# An antibody Fv against the end of a helix in histidine triad protein D

A glycine stands out in this site. It follows a run of leucines, just where a helix gives way to a polar loop, and having no side chain it leaves its backbone open to a partner. The target is histidine triad protein D of Streptococcus pneumoniae, possibly a single domain of it, and the binder is an antibody Fv.

Target sequence: MINAKIAEAEALLEKVTDSSIRQNAMETLTGLKSSLLLGTKDNNTISAEVDSLLALLKKSQPAPIQ

Starting design: VH: EVQLVESGGGLVRPGRSLRLSCTVSGFTLSDYIMSWVRQAPGKGLEWISFITPKSRGGTKEYAASVKGRFTISRDDSKNIAYLQMNSLKTEDTAVYYCTRGPRDDADGIYRPQMDVWGQGTTVTVSS VL: DIQMTQSPSSLSASVGDRVTITCRTSQDIGSELAWYQQKPGKAPKLLIFDTSNLHTGVPSRFSGSGSGTVFTLTISSLQPEDFAAYYCQQYYDVQFTFGQGTRLEIK

Predicted structure:
């Protein structure tokens, strides 16, 4: 479940054109993947942070071209 | 008492290999993240590698300076962690420490910061 | 890799002084930062984890604070045994990194 959310975040991240938002999201996602691997946060906390990241990424999608 | 003891250091020529061992006692190795950290003479600390418990997938990570040349491993049944160092270079000269991350059983969260360190073993790579 | 820059690189102080060592990170690392003390010829010792939590047995004159990209280690009243090197370390990313170190010397 968390892995599926991370995969969705990675896919949305590729479509973000604002370089500042993309860099911030990459750094956040790196930390979340590290936390999941190392076990440095509980899974509920990781899931909530991924959900927040997903919301930001969905809001940050580029406008449709013409 | 919790103890980590490194061994296997020595003087070797460039291009050769060494295997470092970290023998642990006073705790169950299989519960902990284990790391290797080195310190070149007169320099700061450099993290080299970690290995996670099997419960976290037994995942290995390496610093860019050693990736492809060094291999971390663990034998939980023997309470030993290893660092296989191949293709050694003069810049690999350092004291090598093994370390463990503490485990916080109260919240079930692993803590990868390094609460117990061995005394170090010296590796000198010189022509 | 997350770059960790300590300041100052060295300082001289007297017993009883209050000192502060700063660690700046190249990106936000939340609170996933530790501090270590290393005396000459010895292995490092953990002082502080998760920014502000004292490791077992560490004297209360040590404290840590900060968040995001700026973190501090404070020693409220230096003792003779506190003259050592100090390192910060992040574990936000699996590519763990240390600061370059701060050498605290007796004046």
């Amino acid at each position: 479940m968390i892995n599926a959310k991370i995969a969705e975040a990675e896919a949305l991240l590729e479509k973000v054109t604002d370089s500042s938002i993309r860099q911030n999201a990459m750094e956040t996602l790196t930390g979340l993947k590290s936390s999941l691997l190392l076990g440095t946060k509980d899974n509920n906390t990781i899931s909530a942070e991924v959900d927040s990241l997903l919301a930001l990424l969905k809001k940050s999608q580029p406008a449709p071209i013409q | 008492e919790v103890q980590l003891v490194e061994s296997g250091g020595g003087l070797v020529r460039p291009g050769r290999s060494l295997r470092l061992s970290c023998t642990v006692s006073g705790f169950t190795l299989s519960d902990y993240i284990m790391s290797w950290v080195r310190q070149a003479p007169g320099k700061g600390l450099e993290w080299i590698s970690f290995i996670t418990p099997k419960s976290r997938g037994g995942t290995k990570e390496y610093a860019a300076s050693v990736k492809g040349r060094f291999t971390i491993s663990r034998d939980d049944s023997k309470n030993i962690a290893y660092l296989q160092m191949n293709s050694l270079k003069t810049e690999d000269t350092a004291v090598y420490y093994c370390t463990r991350g503490p485990r916080d059983d109260a919240d079930g969260i692993y803590r990868p910061q390094m609460d117990v360190w061995g005394q170090g073993t010296t590796v000198t790579v010189s022509s | 890799d997350i770059q960790m820059t300590q300041s100052p690189s060295s300082l001289s102080a007297s017993v009883g002084d209050r000192v502060t060592i700063t660690c700046r990170t190249s990106q936000d690392i939340g609170s996933e930062l530790a501090w270590y003390q290393q005396k000459p010829g010895k292995a490092p010792k953990l002082l502080i984890f998760d920014t502000s939590n004292l490791h077992t047995g560490v004297p209360s004159r040590f404290s840590g604070s900060g968040s995001g990209t700026v973190f501090t280690l404070t020693i409220s009243s230096l003792q003779p045994e506190d003259f050592a090197a100090y390192y910060c370390q992040q574990y936000y990313d699996v590519q763990f990194t240390f600061g370059q170190g701060t050498r605290l010397e007796i004046k």

Every structure and binding outcome described here is a computational prediction, not a measurement. Numbering runs sequentially along each chain and follows no antibody scheme. On the target, the site comprises the helical stretch from E27 to L38 and the loop from G39 to D42. Each variant is compared with the parent sequence, the best design up to that point.

## Light-chain E32Y/Y92V/V94I

E32 lies in CDR-L1, and Y92 and V94 in CDR-L3. The starting design has no reliable pose, so their contacts are unknown. If these edits are introduced, binding is predicted to weaken. The variant also fails to settle on the target, leaving no contacts to explain the result.

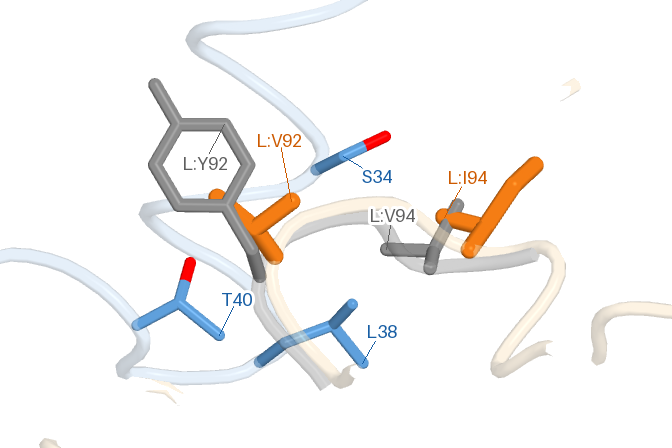
Light-chain Y92V/V94I near target S34, L38 and T40, with the old binder laid onto the new pose, old side chains gray, new ones orange and target residues blue. The close-ups each come from a single predicted structure, whose polar contacts are dashed; the text follows the consensus of the predictions, so the two can differ.

## Light-chain E32D/D93K

This variant shortens an acid in CDR-L1 and reverses a charge in CDR-L3, neither with known contacts. The change seems to hurt predicted binding. The pose remains uncertain, and the effects of the two edits cannot be separated.

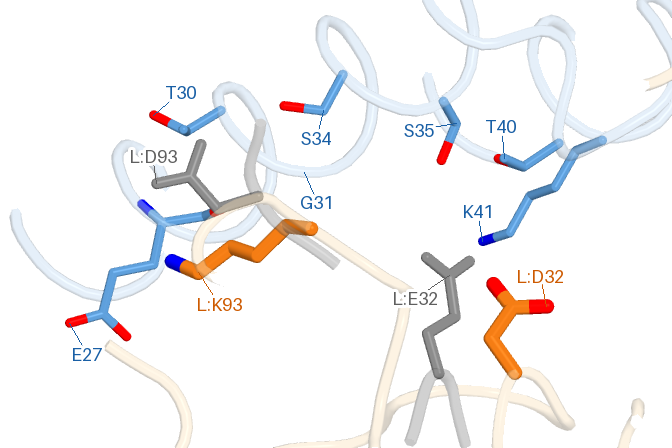
Light-chain E32D/D93K with target E27, T30, S34 and K41.

## Heavy-chain P53A

Alanine replaces a CDR-H2 proline whose surroundings on the target are undefined. The computed verdict is a probable improvement, and this variant becomes the parent sequence. A pose now emerges, although A53 has no steady contact in it. Removing the proline ring frees the backbone, which may let the loop position its other residues better.

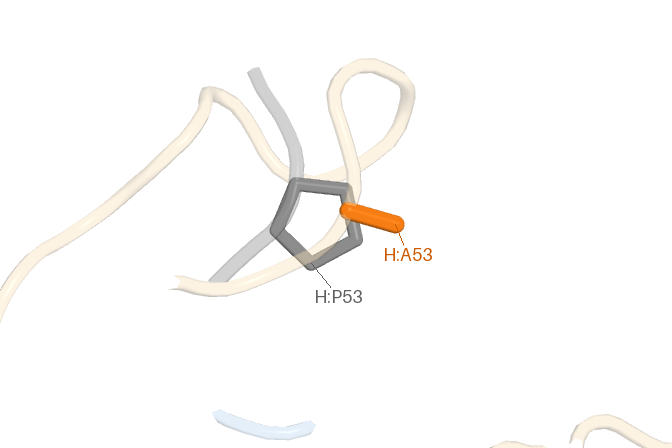
Heavy-chain P53A, with no target residue close enough to draw.

## Heavy-chain D105E/Q113E

Both CDR-H3 positions become glutamate, and neither old residue consistently touches the target. With these edits, binding is expected to improve, and both are carried forward. The glutamates make no steady contact either, but heavy-chain I33 and T52 now rest against target L38. The benefit may come indirectly, from a shift in how the loops meet that leucine.

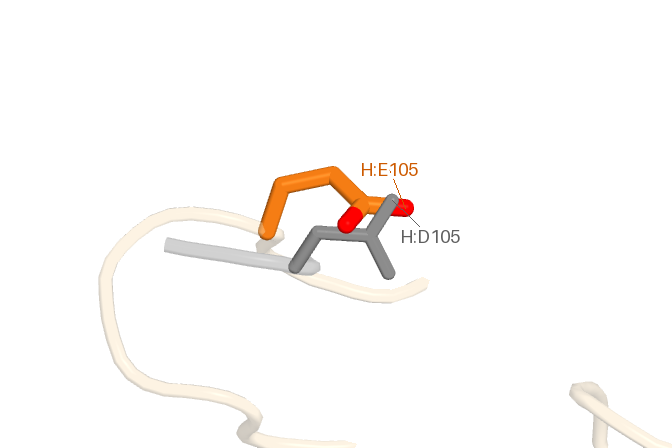
Heavy-chain D105E, with no target residue in range.

## Heavy-chain P112F and light-chain Y92R

P112 in CDR-H3 lies against target T40. Y92 covers target E27 and G31 and hydrogen-bonds to the E27 backbone. The change seems to hurt badly in the prediction, and the pose becomes unreliable. Phenylalanine may be too bulky for the proline's place, and arginine may cover the helix less well than a flat ring. Either could be responsible.

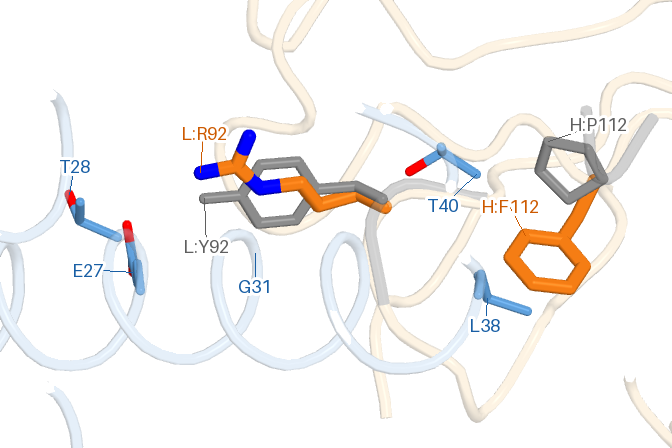
Heavy-chain P112F and light-chain Y92R laid onto the earlier pose, beside target E27, G31, L38 and T40.

## Heavy-chain R56K/Y110N

R56 in CDR-H2 hydrogen-bonds to the backbone of target L36 and touches G39. Y110 in CDR-H3 also lies against G39 and forms a backbone-to-backbone hydrogen bond with it. The modelled outcome is a severe impairment.

K56 still touches G39 but loses the L36 bond, while N110 keeps the backbone bond but loses the packing. A new contact between heavy-chain T52 and target L37 does not compensate. Carbonyls at a helix end lack their usual partners, and arginine's broad guanidinium group may serve them better than lysine's amine, though the loss of the ring could matter as much.

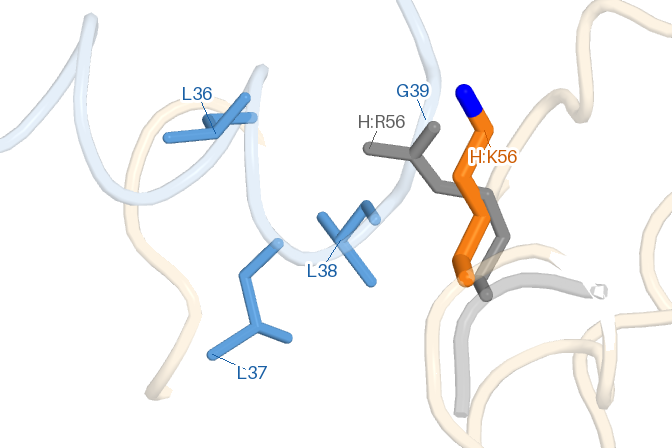
Heavy-chain R56K beside target L36, L37, L38 and G39.

## Heavy-chain T59F/P112M and light-chain Q27K

T59 in CDR-H2 touches target L37, P112 touches target T40, and Q27 in CDR-L1 touches target E27. If these edits are made, predicted binding weakens sharply. No dependable pose remains. A lysine near a glutamate looks attractive, but any benefit may be outweighed by crowding at the other positions or by losing the proline's rigidity.

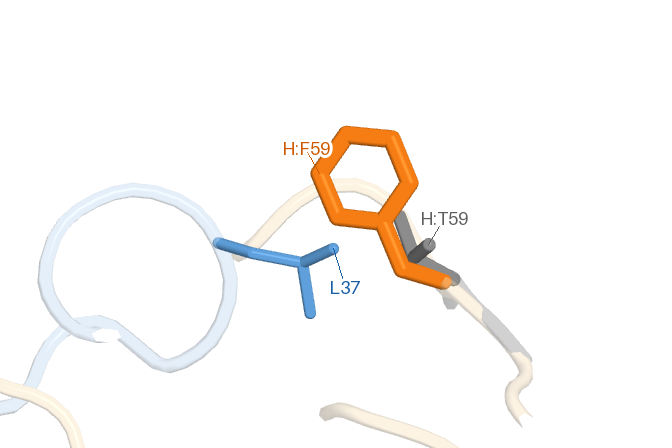
Heavy-chain T59F laid onto the earlier pose, next to target L37.

## Heavy-chain Y110L/P112I

Aliphatic side chains replace the CDR-H3 residues that meet target G39 and T40. The change seems to do heavy damage to computed binding. The model no longer places the binder with confidence, which suggests that this loop needs particular shapes as well as hydrophobic surface.

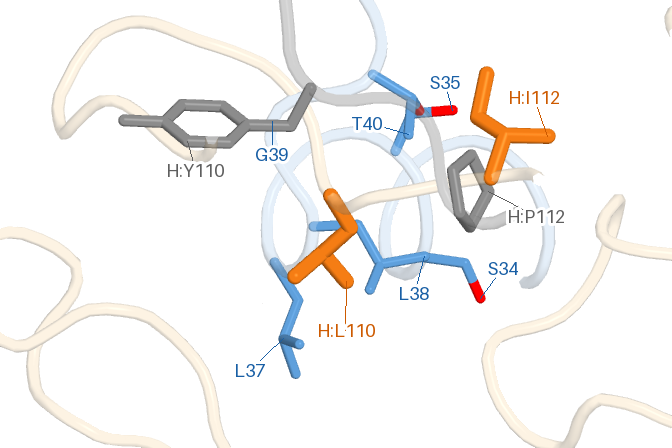
Heavy-chain Y110L/P112I laid onto the earlier pose, near target L38, G39 and T40.

## Heavy-chain I109R

I109 in CDR-H3 spans target T40, K41 and D42. The prediction is a probable wash, and the parent sequence stays. R109 touches only K41, yet the smaller footprint has no evident cost here. This polar stretch may accept a long charged side chain without rewarding it.

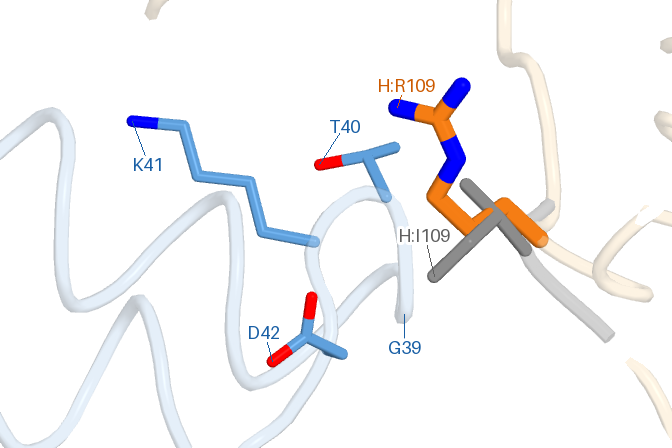
Heavy-chain I109R beside target T40, K41 and D42.

## Heavy-chain F50D/Y110Q and light-chain D93Q

F50 in CDR-H2 rests on target L37 and L38, Y110 meets target G39, and D93 touches target T30. If these edits are introduced, binding is expected to weaken greatly. The pose is no longer well defined. Putting a charge against leucines is a plausible cause, since burying a carboxylate is costly, but the other edits may contribute.

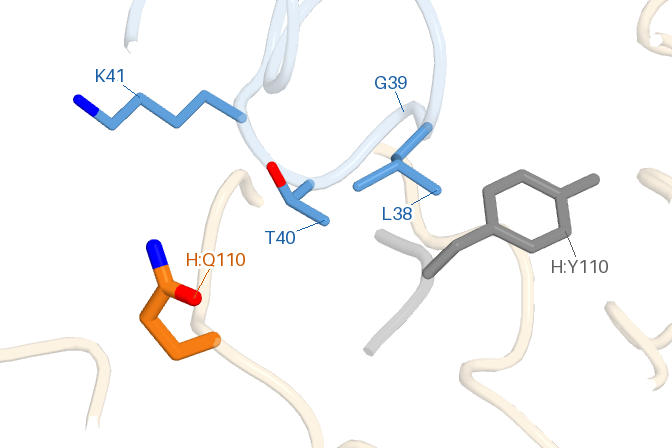
Heavy-chain Y110Q laid onto the earlier pose, near target L38, G39, T40 and K41.

## Light-chain Y92I/D93N

These CDR-L3 neighbors face the target helix, Y92 at E27 and G31 and D93 at T30. The change seems to hurt predicted binding severely. No trustworthy pose is found. Isoleucine lacks tyrosine's ring and hydroxyl, and asparagine lacks aspartate's charge, so either loss could unsettle the loop.

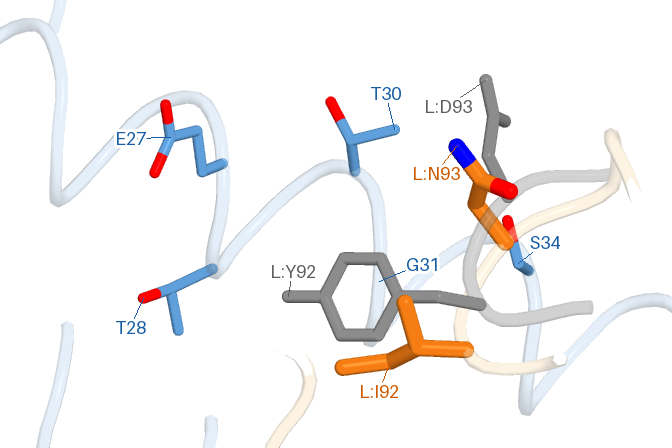
Light-chain Y92I/D93N with target E27, T30, G31 and S34.

## Heavy-chain R103Y/D107S

This variant removes opposite charges from CDR-H3, at positions with no lasting target contact. The computed result is a probable improvement, and both edits join the parent sequence. Y103 and S107 make no steady contact either, so the contacts do not explain the gain. An effect on loop shape is possible.

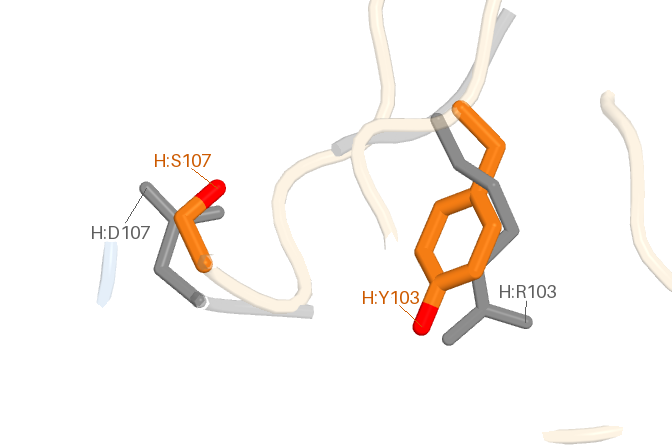
Heavy-chain R103Y/D107S, with no target residue near enough to show.

## Heavy-chain I109R alongside Y103 and S107

In the updated parent sequence, I109 still lies across target T40, K41 and D42. If arginine is introduced here, binding is predicted to weaken. R109 touches only T40, while heavy-chain P112 gains contact with target L38. The same edit was neutral before, so its effect appears to depend on the rest of CDR-H3.

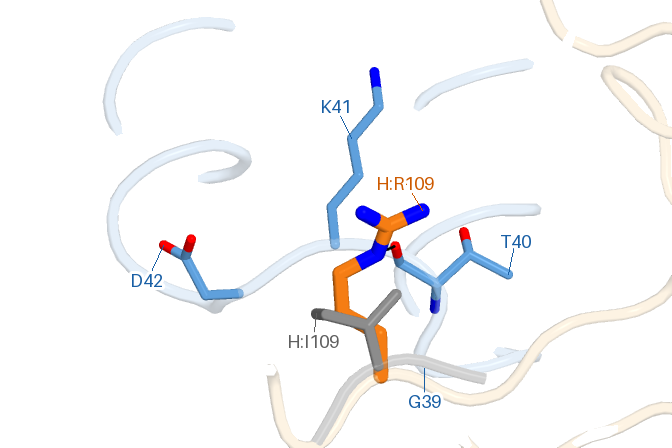
Heavy-chain I109R with target G39, T40, K41 and D42.

## Light-chain Y92R

Y92 lies over target E27 and G31, hydrogen-bonds to the E27 backbone, and uses its own backbone to bond with target S34. The change seems to hurt modelled binding. R92 retains only the G31 contact and forms no salt bridge with E27. This isolated edit supports a role for tyrosine itself, whose ring can lie in the shallow space a glycine leaves on a helix.

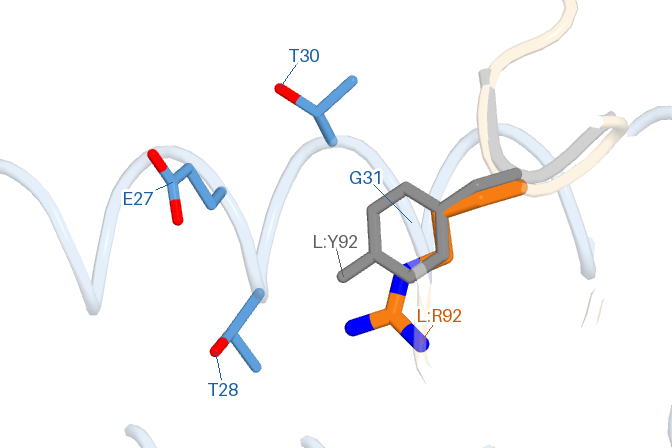
Light-chain Y92R beside target E27, T28, T30 and G31.

## Heavy-chain R56Y/Y110T and light-chain Y92S

R56 bonds to the target L36 backbone, R56 and Y110 both meet target G39, and Y92 reaches target E27, G31 and S34. The forecast for binding is a major impairment.

There are new contacts: Y56 touches target L38 and bonds to the G39 backbone, T110 adds a bond to the L38 backbone, and light-chain V94 reaches target L37. However, the L36 bond and the packing at position 110 disappear, and S92 keeps only its S34 bond. Heavy-chain F50 leaves L37, heavy-chain I109 leaves target K41 and D42, and light-chain D28 approaches the like-charged target E27. The new hydrogen bonds apparently cannot repay these costs.

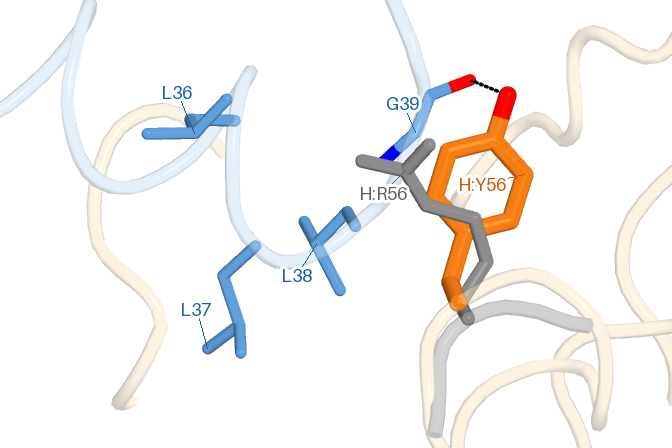
Heavy-chain R56Y beside target L36, L37, L38 and G39.

## Light-chain D93L

D93 in CDR-L3 rests against target T30. If leucine takes its place, predicted binding weakens greatly. L93 still touches T30, so the contacts do not account for the loss. Aspartate may support the loop's conformation or suit a partly exposed position, which would fit the poor predictions for variants with lysine, glutamine or asparagine here.

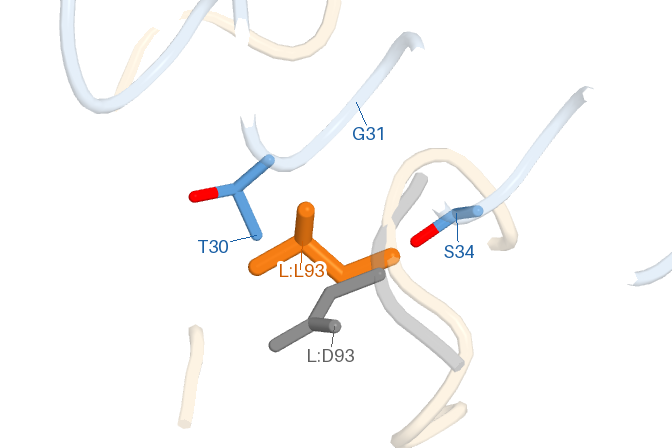
Light-chain D93L near target T30, G31 and S34.

## Heavy-chain R56K and light-chain Y92I/V94Y

R56 meets target L36 and G39, and Y92 meets target E27, G31 and S34. V94 sits against target S34 and L38 and bonds to S34 through its backbone. The change seems to be very harmful to computed binding.

K56 touches L38 and G39 but loses the L36 bond, and I92 only grazes G31 and S34. Y94 lies on target K33, S34 and L37, giving up L38 and the S34 bond. Light-chain D93 leaves target T30 and bonds to S34 through its backbone, while heavy-chain T52 reaches L37. CDR-L3 appears to have slipped along the helix, though no single edit can be blamed.

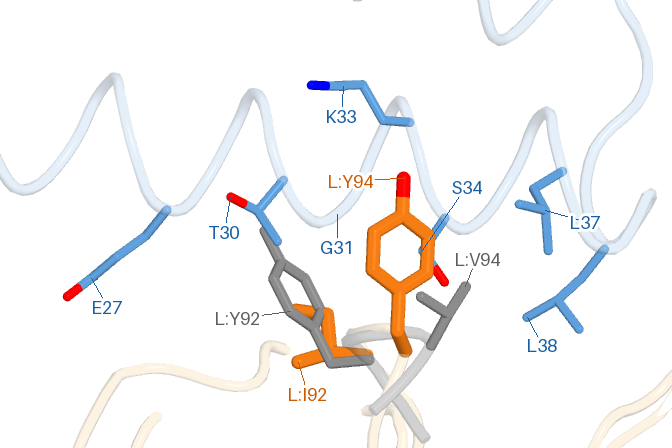
Light-chain Y92I/V94Y with target E27, G31, K33, S34, L37 and L38.

## Heavy-chain G101S/I109R and light-chain E32D

G101 in CDR-H3 and E32 in CDR-L1 have no stable target contact, while I109 spans target T40, K41 and D42. The predicted outcome is a probable improvement, and all three edits are kept.

R109 now lies against K41 and D42, and S101 and D32 make no steady contact. Heavy-chain I33 loses target L38, and heavy-chain R56 loses its packing on target G39. Serine may restrain CDR-H3 so that arginine sits better near the acidic D42, but this is conjecture. I109R alone never helped the prediction, so the credit belongs to the combination.

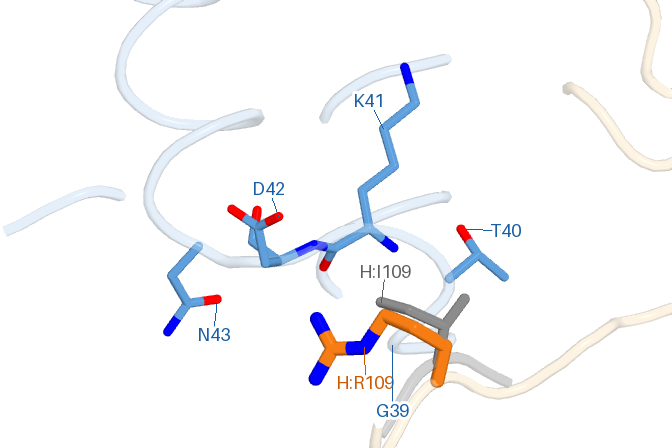
Heavy-chain I109R beside target T40, K41, D42 and N43.

## The resulting design

The best design carries heavy-chain P53A/G101S/R103Y/D105E/D107S/I109R/Q113E and light-chain E32D. Its predicted binding is far better than that of the start, and its interface is modelled with confidence. Of the edited residues, only R109 steadily touches the target.

Final design: VH: EVQLVESGGGLVRPGRSLRLSCTVSGFTLSDYIMSWVRQAPGKGLEWISFITAKSRGGTKEYAASVKGRFTISRDDSKNIAYLQMNSLKTEDTAVYYCTRSPYDEASGRYRPEMDVWGQGTTVTVSS VL: DIQMTQSPSSLSASVGDRVTITCRTSQDIGSDLAWYQQKPGKAPKLLIFDTSNLHTGVPSRFSGSGSGTVFTLTISSLQPEDFAAYYCQQYYDVQFTFGQGTRLEIK

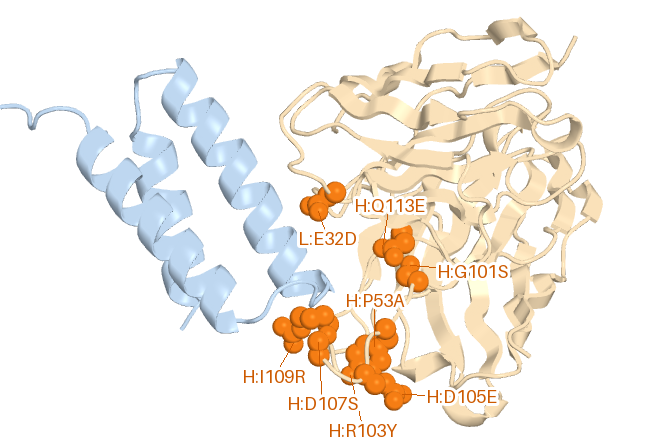
The whole final complex, with the target pale blue, the binder pale orange and side chains that differ from the start as orange spheres.

## What the target wants from a binder

The predictions favor largely nonpolar cover for target L37 and L38. Heavy-chain F50 touches both, heavy-chain T59 and framework E61 flank L37, and heavy-chain P112 and light-chain V94 and F96 surround L38.

At the helix end, they favor heavy-chain arginine 56 bonding to the target L36 backbone, tyrosine 110 lying on target G39 with a backbone bond, and a compact proline 112 against target T40. These preferences rest on combined edits, so each is less certain individually. Heavy-chain position 109, at target K41 and D42, accepts isoleucine or arginine depending on its context.

Along the helix, the clearest preferences are light-chain tyrosine 92 over target E27 and G31 and light-chain aspartate 93 at target T30, each supported by a single edit. Light-chain V94 adds a backbone bond to target S34, and light-chain Q27 touches target E27.

The predictions argue against removing the aromatic rings at the interface, enlarging heavy-chain P112 or light-chain V94, putting an acid in place of heavy-chain F50, or making light-chain 93 hydrophobic. They favor keeping these contacts and adjusting nearby loop positions that do not touch the target, since every improved variant includes an edit of that kind.